The surface that the nanobody covered was a largely helical patch, with aromatic side chains at one end and acidic ones along its length. It belonged to the target, a lysozyme inhibitor LprI-like N-terminal domain-containing protein. All the structures and binding effects described here came from computation, and none from measurement.

The target sequence was: MKKFLSILFASTISMGALANCEIYFNDPVDVAKCYEDESYAKVTTNLKKLSEQSKEQISYNPNVLKDLTNSQKDWLTYRNSYCTTYSNYHGEKNNHSNCIVKLNNERAKQLKADIDAN

The starting binder was: QVQLVESVGGLVQPGDSLRLSCAASGPTFNPYIVAWFRQVPGKEREFVSHIRPFYPPEYADSVEGRFTISRDSAKRTVYLQMNTLAPEDTAAYYCAAALRPASDYFDEDNYASWGQGTLVTVSS

Computed backbone of the complex, before any changes:
Amino acid sequence: MKKFLSILFASTISMGALANCEIYFNDPVDVAKCYEDESYAKVTTNLKKLSEQSKEQISYNPNVLKDLTNSQKDWLTYRNSYCTTYSNYHGEKNNHSNCIVKLNNERAKQLKADIDAN
Amino acid sequence: QVQLVESVGGLVQPGDSLRLSCAASGPTFNPYIVAWFRQVPGKEREFVSHIRPFYPPEYADSVEGRFTISRDSAKRTVYLQMNTLAPEDTAAYYCAAALRPASDYFDEDNYASWGQGTLVTVSS
Repeated sequence: MKKFLSILFASTISMGALANCEIYFNDPVDVAKCYEDESYAKVTTNLKKLSEQSKEQISYNPNVLKDLTNSQKDWLTYRNSYCTTYSNYHGEKNNHSNCIVKLNNERAKQLKADIDAN
Repeated sequence: QVQLVESVGGLVQPGDSLRLSCAASGPTFNPYIVAWFRQVPGKEREFVSHIRPFYPPEYADSVEGRFTISRDSAKRTVYLQMNTLAPEDTAAYYCAAALRPASDYFDEDNYASWGQGTLVTVSS
């Protein structure tokens, strides 16, 4: 006799992520730009914190702030050029902005890990 | 359309504090950026401060550490707390709202809605 096991998946979709940008804008282009701002704010927040921590290294690593500034400058150049490239190969709506948001989130996570290592 | 109304300014002494408010109204009020600008008579209008989501507030160098901008979304109001006022802070103060994303929020040209201005006089 085959026993059917009915697995009830309780869908607990957390709607705790607020649609913050949609309270400011109706135009999808403006909403996308607002989410670019949100994700980049995470990058600048972590960069600022890491910069403050790095000041404690200056006596034995005098280039630490310059190295961080240069790495961020190079990363920003890469982000912008890659997301242009991404939009050339991907046809979805808002493809460029989606790329920017993804790279911003990845960078913020990278900088967070650097903060936590110190 | 967003309508902005500044609180009444005032005449104060050097070292005094003053709090300005910018109340916004309208059927679709939720401006992304609200800023304060000021204009000394006979001079160009200059940036003072702005507040936007996700970022800490930004300040002109001349007011940083003395002025604080804040936002009460429930009251649809932005405040400018001005401490340690000096005669050089004498100006007409304007609140302004940017209703669309822009590349430079220090530039007054990116602000679509403006209050009428309120005079703050710090005696010399």

Residues were numbered sequentially along each chain, without an antibody numbering scheme. At the outset, the binder's CDR1 lay against the target's Y24 and F25, CDR2 reached from Y24 across to A41, and CDR3 sat over F25, D30 and K33. Two binder arginines formed salt bridges, R52 with the target's D37 and R100 with its D30. Each variant was made from the best design so far, the incumbent, and compared with it.

The first change, P101W, replaced a CDR3 proline that rested on the target's F25, D30 and K33. It probably left the binder holding the target more tightly, and it was carried forward. Tryptophan kept those contacts and also reached D37, packing against it and forming a hydrogen bond, while the binder's R100 gained a salt bridge to the target's D27. The indole's broad face and hydrogen-bond donor seemed well suited to this partly aromatic, partly acidic site.

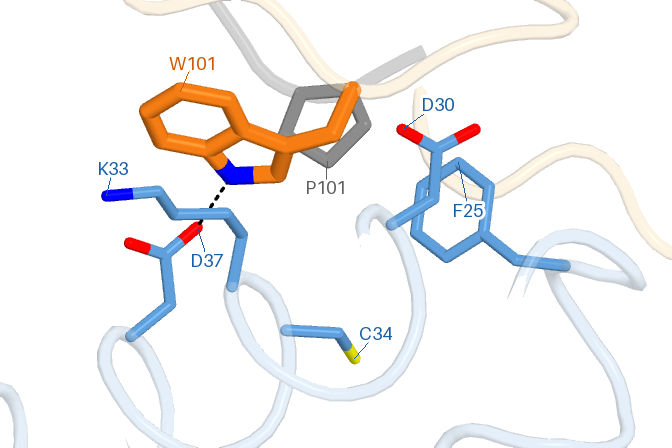
P101W beside the target's F25, D30, K33 and D37, with the old side chain gray, the new one orange and target residues blue. These views use one predicted model apiece and draw its polar contacts as dashes; a bond that most other predictions lack is treated as absent in the text.

In CDR2, F54L replaced a phenylalanine that lay against the target's C21, C34 and E38. According to the prediction, this made the binder far worse at holding the target. No reliable pose emerged. Leucine is also hydrophobic, so the site may have needed the size or flatness of a ring.

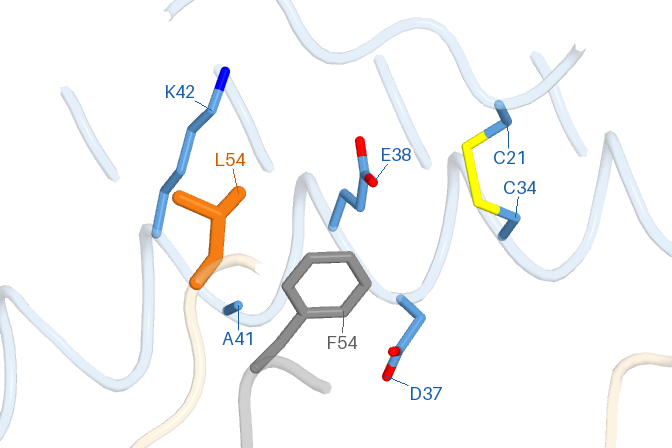
F54L near the target's C21, C34, D37 and E38.

F54H put a smaller, more polar ring in place of the same phenylalanine. This variant's affinity probably sank below the incumbent's. Histidine retained the contact with the target's E38 but lost both cysteines, suggesting that their nonpolar surface was better covered by a phenyl ring.

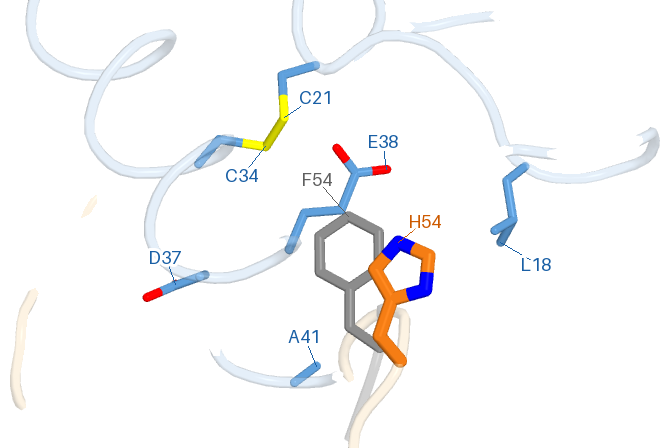
F54H near the target's C21, C34 and E38.

P53D exchanged the neighbouring CDR2 proline, which leaned on the target's Y24, for aspartate. On this prediction, binding was much weaker. Aspartate still touched Y24 and even added a hydrogen bond to it. That bond may have been poor compensation for bringing a charge close to an acidic target, or for losing proline's restraint on the loop.

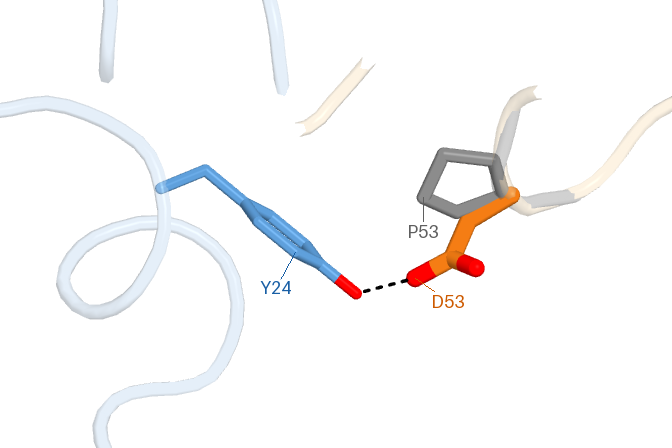
P53D beside the target's Y24.

In CDR1, P31R replaced a proline that only grazed the target's Y24. With arginine in place, the binder was predicted to underperform the incumbent by a wide margin. It could not be placed on the target with confidence. Proline's marginal contact did not explain so large a loss.

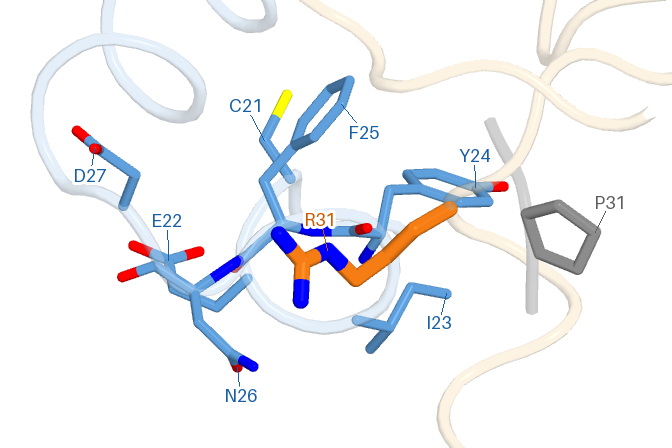
P31R, laid onto the incumbent's pose, near the target's I23, Y24, F25 and N26.

P31S tried a small polar residue at the same lightly touching position. Computed binding to the target was far lower, again without a dependable pose. Arginine's bulk and charge were thus unlikely to be the whole story, and both polar replacements may have disturbed the shape of CDR1.

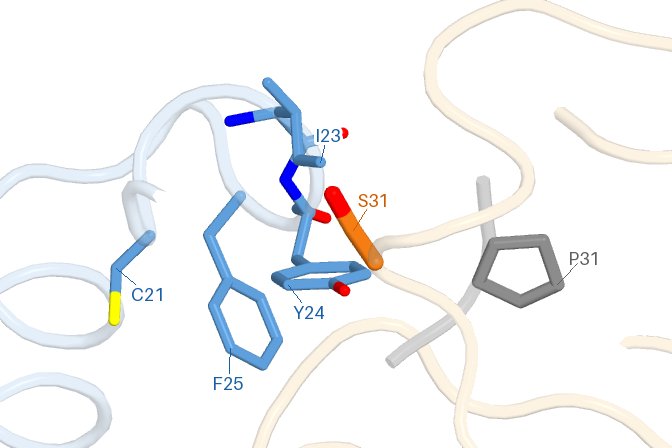
P31S, laid onto the incumbent's pose, near the target's I23, Y24 and F25.

Y55F removed the hydroxyl from a CDR2 tyrosine that packed against the target's D37 and A41 and hydrogen-bonded to their backbone. This probably left the binder gripping more tightly, and the variant became the incumbent. Phenylalanine gave up the hydrogen bonds, kept the packing and added the target's Y40. Nonpolar contact with this helix was apparently worth more than bonds to a backbone already largely satisfied within it.

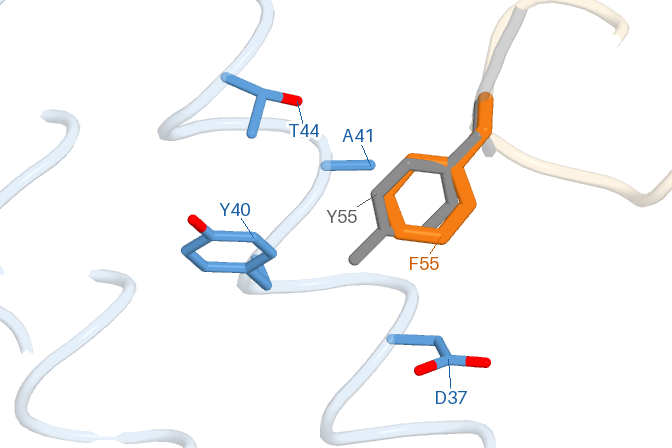
Y55F, with the earlier binder laid onto the new pose, beside the target's D37, Y40 and A41.

F29R+I33V+L99E combined two changes in CDR1 with one in CDR3. The binder's F29 and I33 had no consistent contact with the target, and its L99 only brushed F25. According to the prediction, the combination made the binder better at holding the target, and all three changes were retained. R29 now lay against the target's Y24 and F25, V33 made no lasting contact, and E99 skimmed the target's F25 and D30. Arginine can stack on aromatic rings and complement an acidic surface, which made it a plausible contributor, but this variant could not apportion the credit.

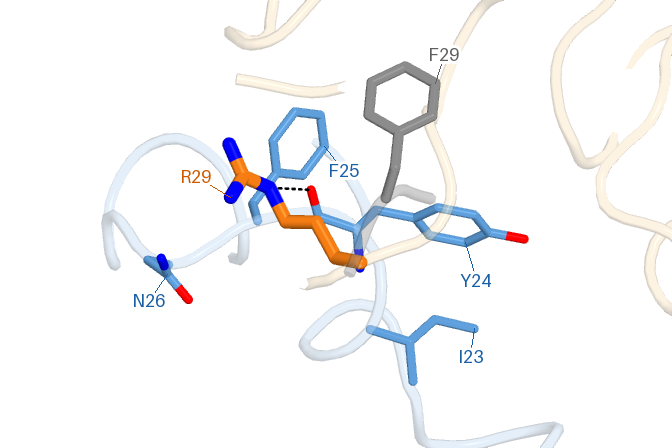
F29R beside the target's I23, Y24, F25 and N26.

F55Y returned the hydroxyl to the ring that now covered the target's D37, Y40 and A41. The variant's affinity probably fell below the incumbent's. The backbone hydrogen bonds came back and the Y40 contact disappeared, while the binder's R29 picked up the target's N26. Phenylalanine had now been favored in two backgrounds, supporting the inference that packing mattered more here.

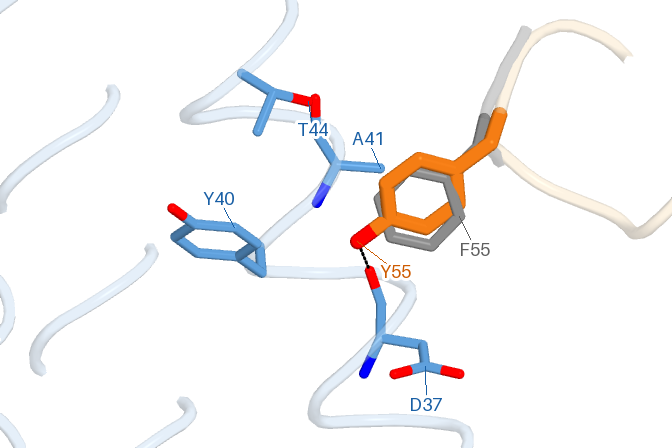
F55Y beside the target's D37, Y40 and A41.

R29L substituted leucine for the arginine lying on the target's Y24 and F25. On this prediction, binding became much weaker. The binder adopted a different pose, in which leucine had no stable target contact. Lost packing was probably only part of the reason, since earlier designs had managed with a phenylalanine that made no regular contact either.

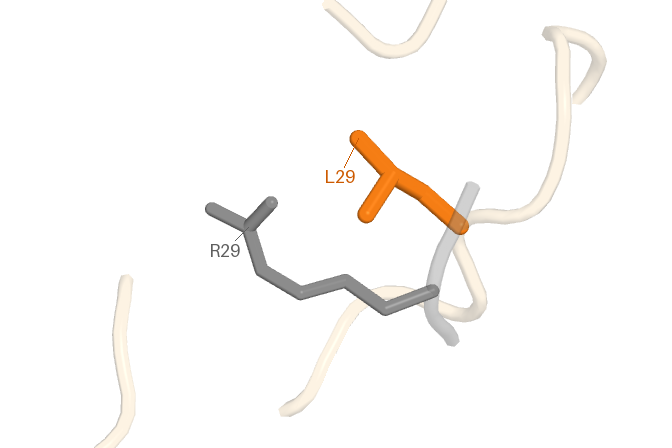
R29L, with the incumbent laid onto the variant's pose and no target residues drawn.

W101P put proline back in place of the tryptophan spanning the target's F25, D30, K33 and D37. With this change, the binder was expected to underperform the incumbent. Proline kept the first three contacts but lost both the packing and the hydrogen bond at D37, and R29's new contact with the target's N26 did not compensate. Tryptophan's longer reach again seemed the likely advantage.

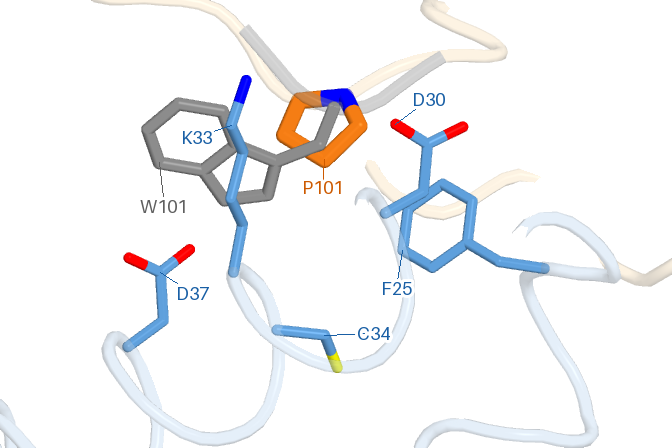
W101P beside the target's F25, D30, K33 and D37.

N30S shortened a CDR1 asparagine that touched the target's Y24 and formed a backbone-to-backbone hydrogen bond with its I23. Predicted binding was about steady, and the incumbent stayed. Serine preserved both interactions, as was reasonable for a bond that did not involve the side chain.

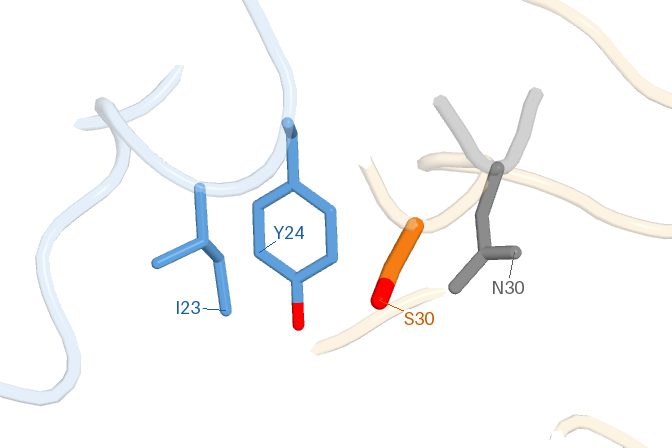
N30S beside the target's I23 and Y24.

R29I placed a beta-branched side chain where arginine met the target's Y24 and F25. It probably left the binder holding the target far less tightly. No trustworthy pose was found. Like leucine, isoleucine lacks arginine's charge and flat end, and either branched residue may also have altered how the loop sat.

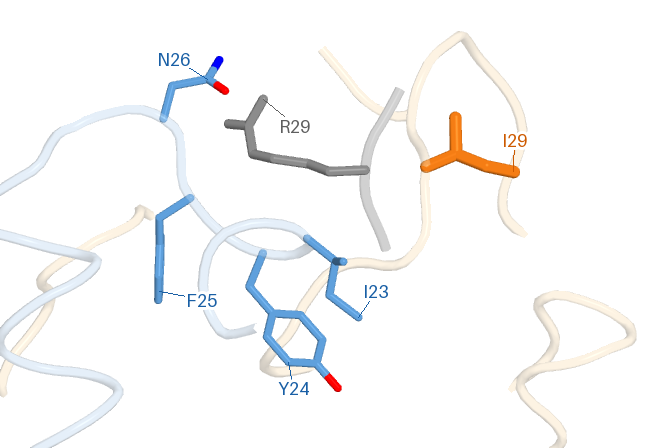
R29I, laid onto the incumbent's pose, near the target's Y24, F25 and N26.

N30D introduced a negative charge at the asparagine that contacted the target's I23 and Y24. According to the prediction, the binder was about as good as before at holding the target, and the change was not kept. Aspartate stayed against Y24 but lost the backbone bond to I23, while the binder's R29 gained the target's N26. The position seemed tolerant of small polar residues, and even that bond appeared dispensable.

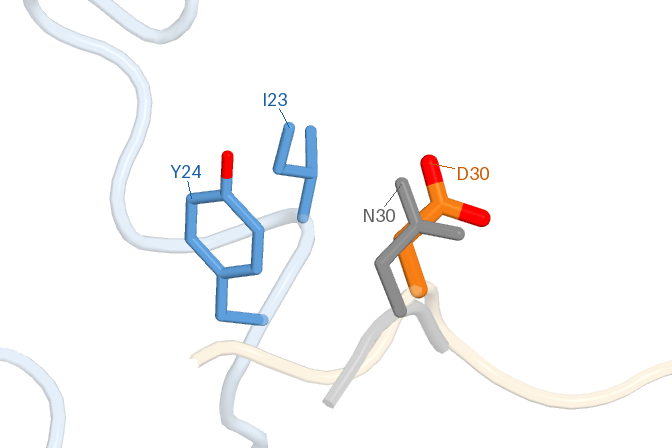
N30D beside the target's I23 and Y24.

F54T replaced the CDR2 ring, by now in contact with the target's C21, C34, D37 and E38, with threonine. The variant's affinity probably dropped far below the incumbent's. Threonine barely reached the target's A19 and E38, and the effects spread. The binder's N30 lost its packing on Y24, its Y32 lost a hydrogen bond to D37, and its F55 exchanged Y40 for E38. The large ring at position 54 apparently helped to seat the rest of the interface.

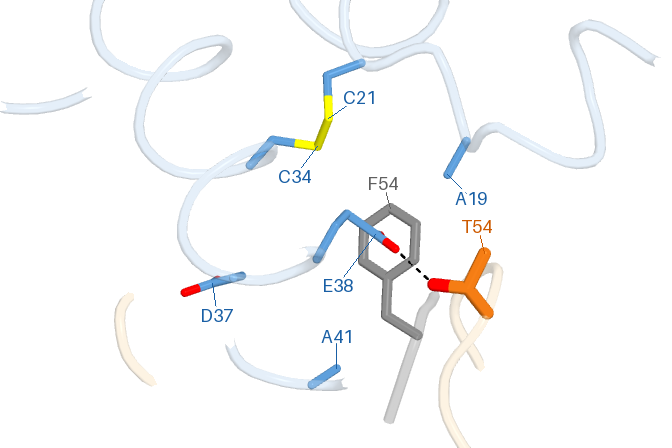
F54T near the target's A19, C21, C34 and E38.

R29P+P31L+R52V altered three binder residues: the arginine on the target's Y24 and F25, the proline grazing Y24, and the arginine paired with D37. On this prediction, binding was weaker. P29 touched only Y24, L31 grazed it as proline had, and V52 made no consistent contact. Losing the salt bridge and the F25 packing could have accounted for the decline, though their effects were not separated. The loss was milder than with P31R or P31S, so proline at position 31 was not essential to a pose in every background.

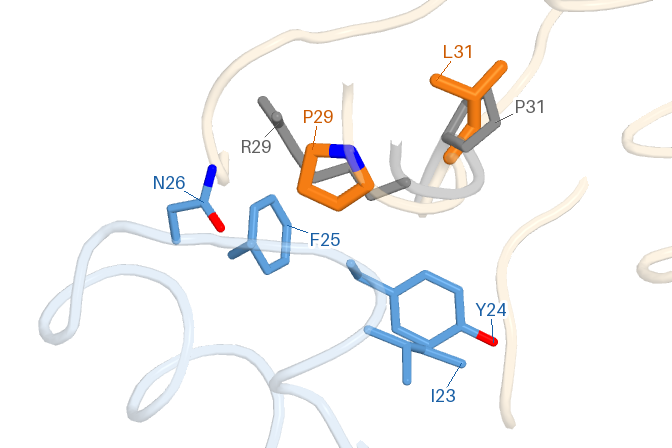
R29P and P31L beside the target's I23, Y24, F25 and N26.

Y32L+R52L+E99P changed one residue in each binding loop. The binder's Y32 had packed against the target's Y24, F25 and C34 and hydrogen-bonded to D37. Its R52 had paired with that same aspartate, and its E99 had skimmed the target's F25 and D30. With these changes in place, the binder was predicted to fall far short of the incumbent. The pose shifted, and none of the new residues held a lasting contact. Removing two partners of D37 together was a likely cause, although no single change could be blamed.

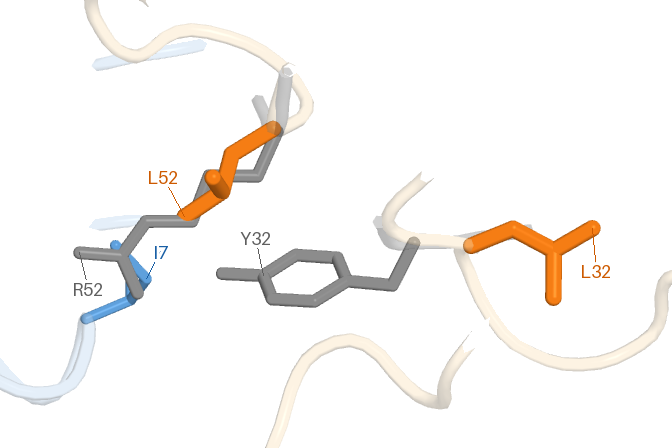
Y32L and R52L, with the incumbent laid onto the variant's pose and the target's I7 drawn.

Y32V changed only the tyrosine that connected the target's Y24, F25, C34 and D37. Computed binding was lower. Valine still met Y24 and F25 but reached neither C34 nor D37, and the binder's N30 lost its packing on Y24. In CDR3, R100 gained packing on the target's D27 and W101 a backbone hydrogen bond to its D30, without making up the difference. Tyrosine's length and hydroxyl presumably let it serve the aromatic and acidic parts of the site at once.

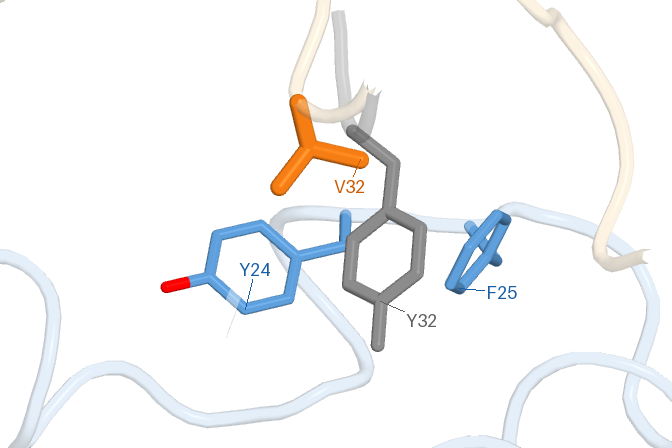
Y32V beside the target's Y24 and F25.

The best design overall carried F29R+I33V+Y55F+L99E+P101W. It was predicted to bind far better than the starting nanobody, with a confidently modelled interface.

Its sequence was: QVQLVESVGGLVQPGDSLRLSCAASGPTRNPYVVAWFRQVPGKEREFVSHIRPFFPPEYADSVEGRFTISRDSAKRTVYLQMNTLAPEDTAAYYCAAAERWASDYFDEDNYASWGQGTLVTVSS

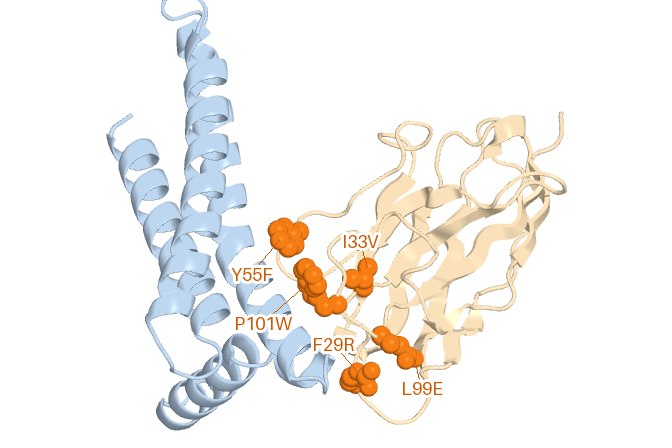
The final complex, with the target pale blue, the binder pale orange and the side chains that differ from the start shown as orange spheres.

Taken together, the predictions favored a binder that covered this patch with aromatic rings and supplied partners for its aspartates. The preferred rings were phenylalanine at position 54 over the target's C21 and C34, phenylalanine at 55 against Y40 and A41, tyrosine at 32, and tryptophan at 101. The last two also hydrogen-bonded to the target's D37, which formed a salt bridge with the binder's R52 as well. R100 paired with the target's D27 and D30, although it was never varied, and R52 was changed only alongside other residues. Around the target's Y24 and F25, the predictions favored arginine at binder position 29 and proline at 31 and 53, while position 30 accepted asparagine, serine or aspartate.

The changes to avoid were smaller side chains at 32, 54 or 101, leucine or isoleucine at 29, arginine or serine at 31, aspartate at 53 and a hydroxyl on the ring at 55. At both 53 and 55, an added hydrogen bond came with weaker predicted binding, so polar groups seemed most useful when they met the target's carboxylates without sacrificing close packing.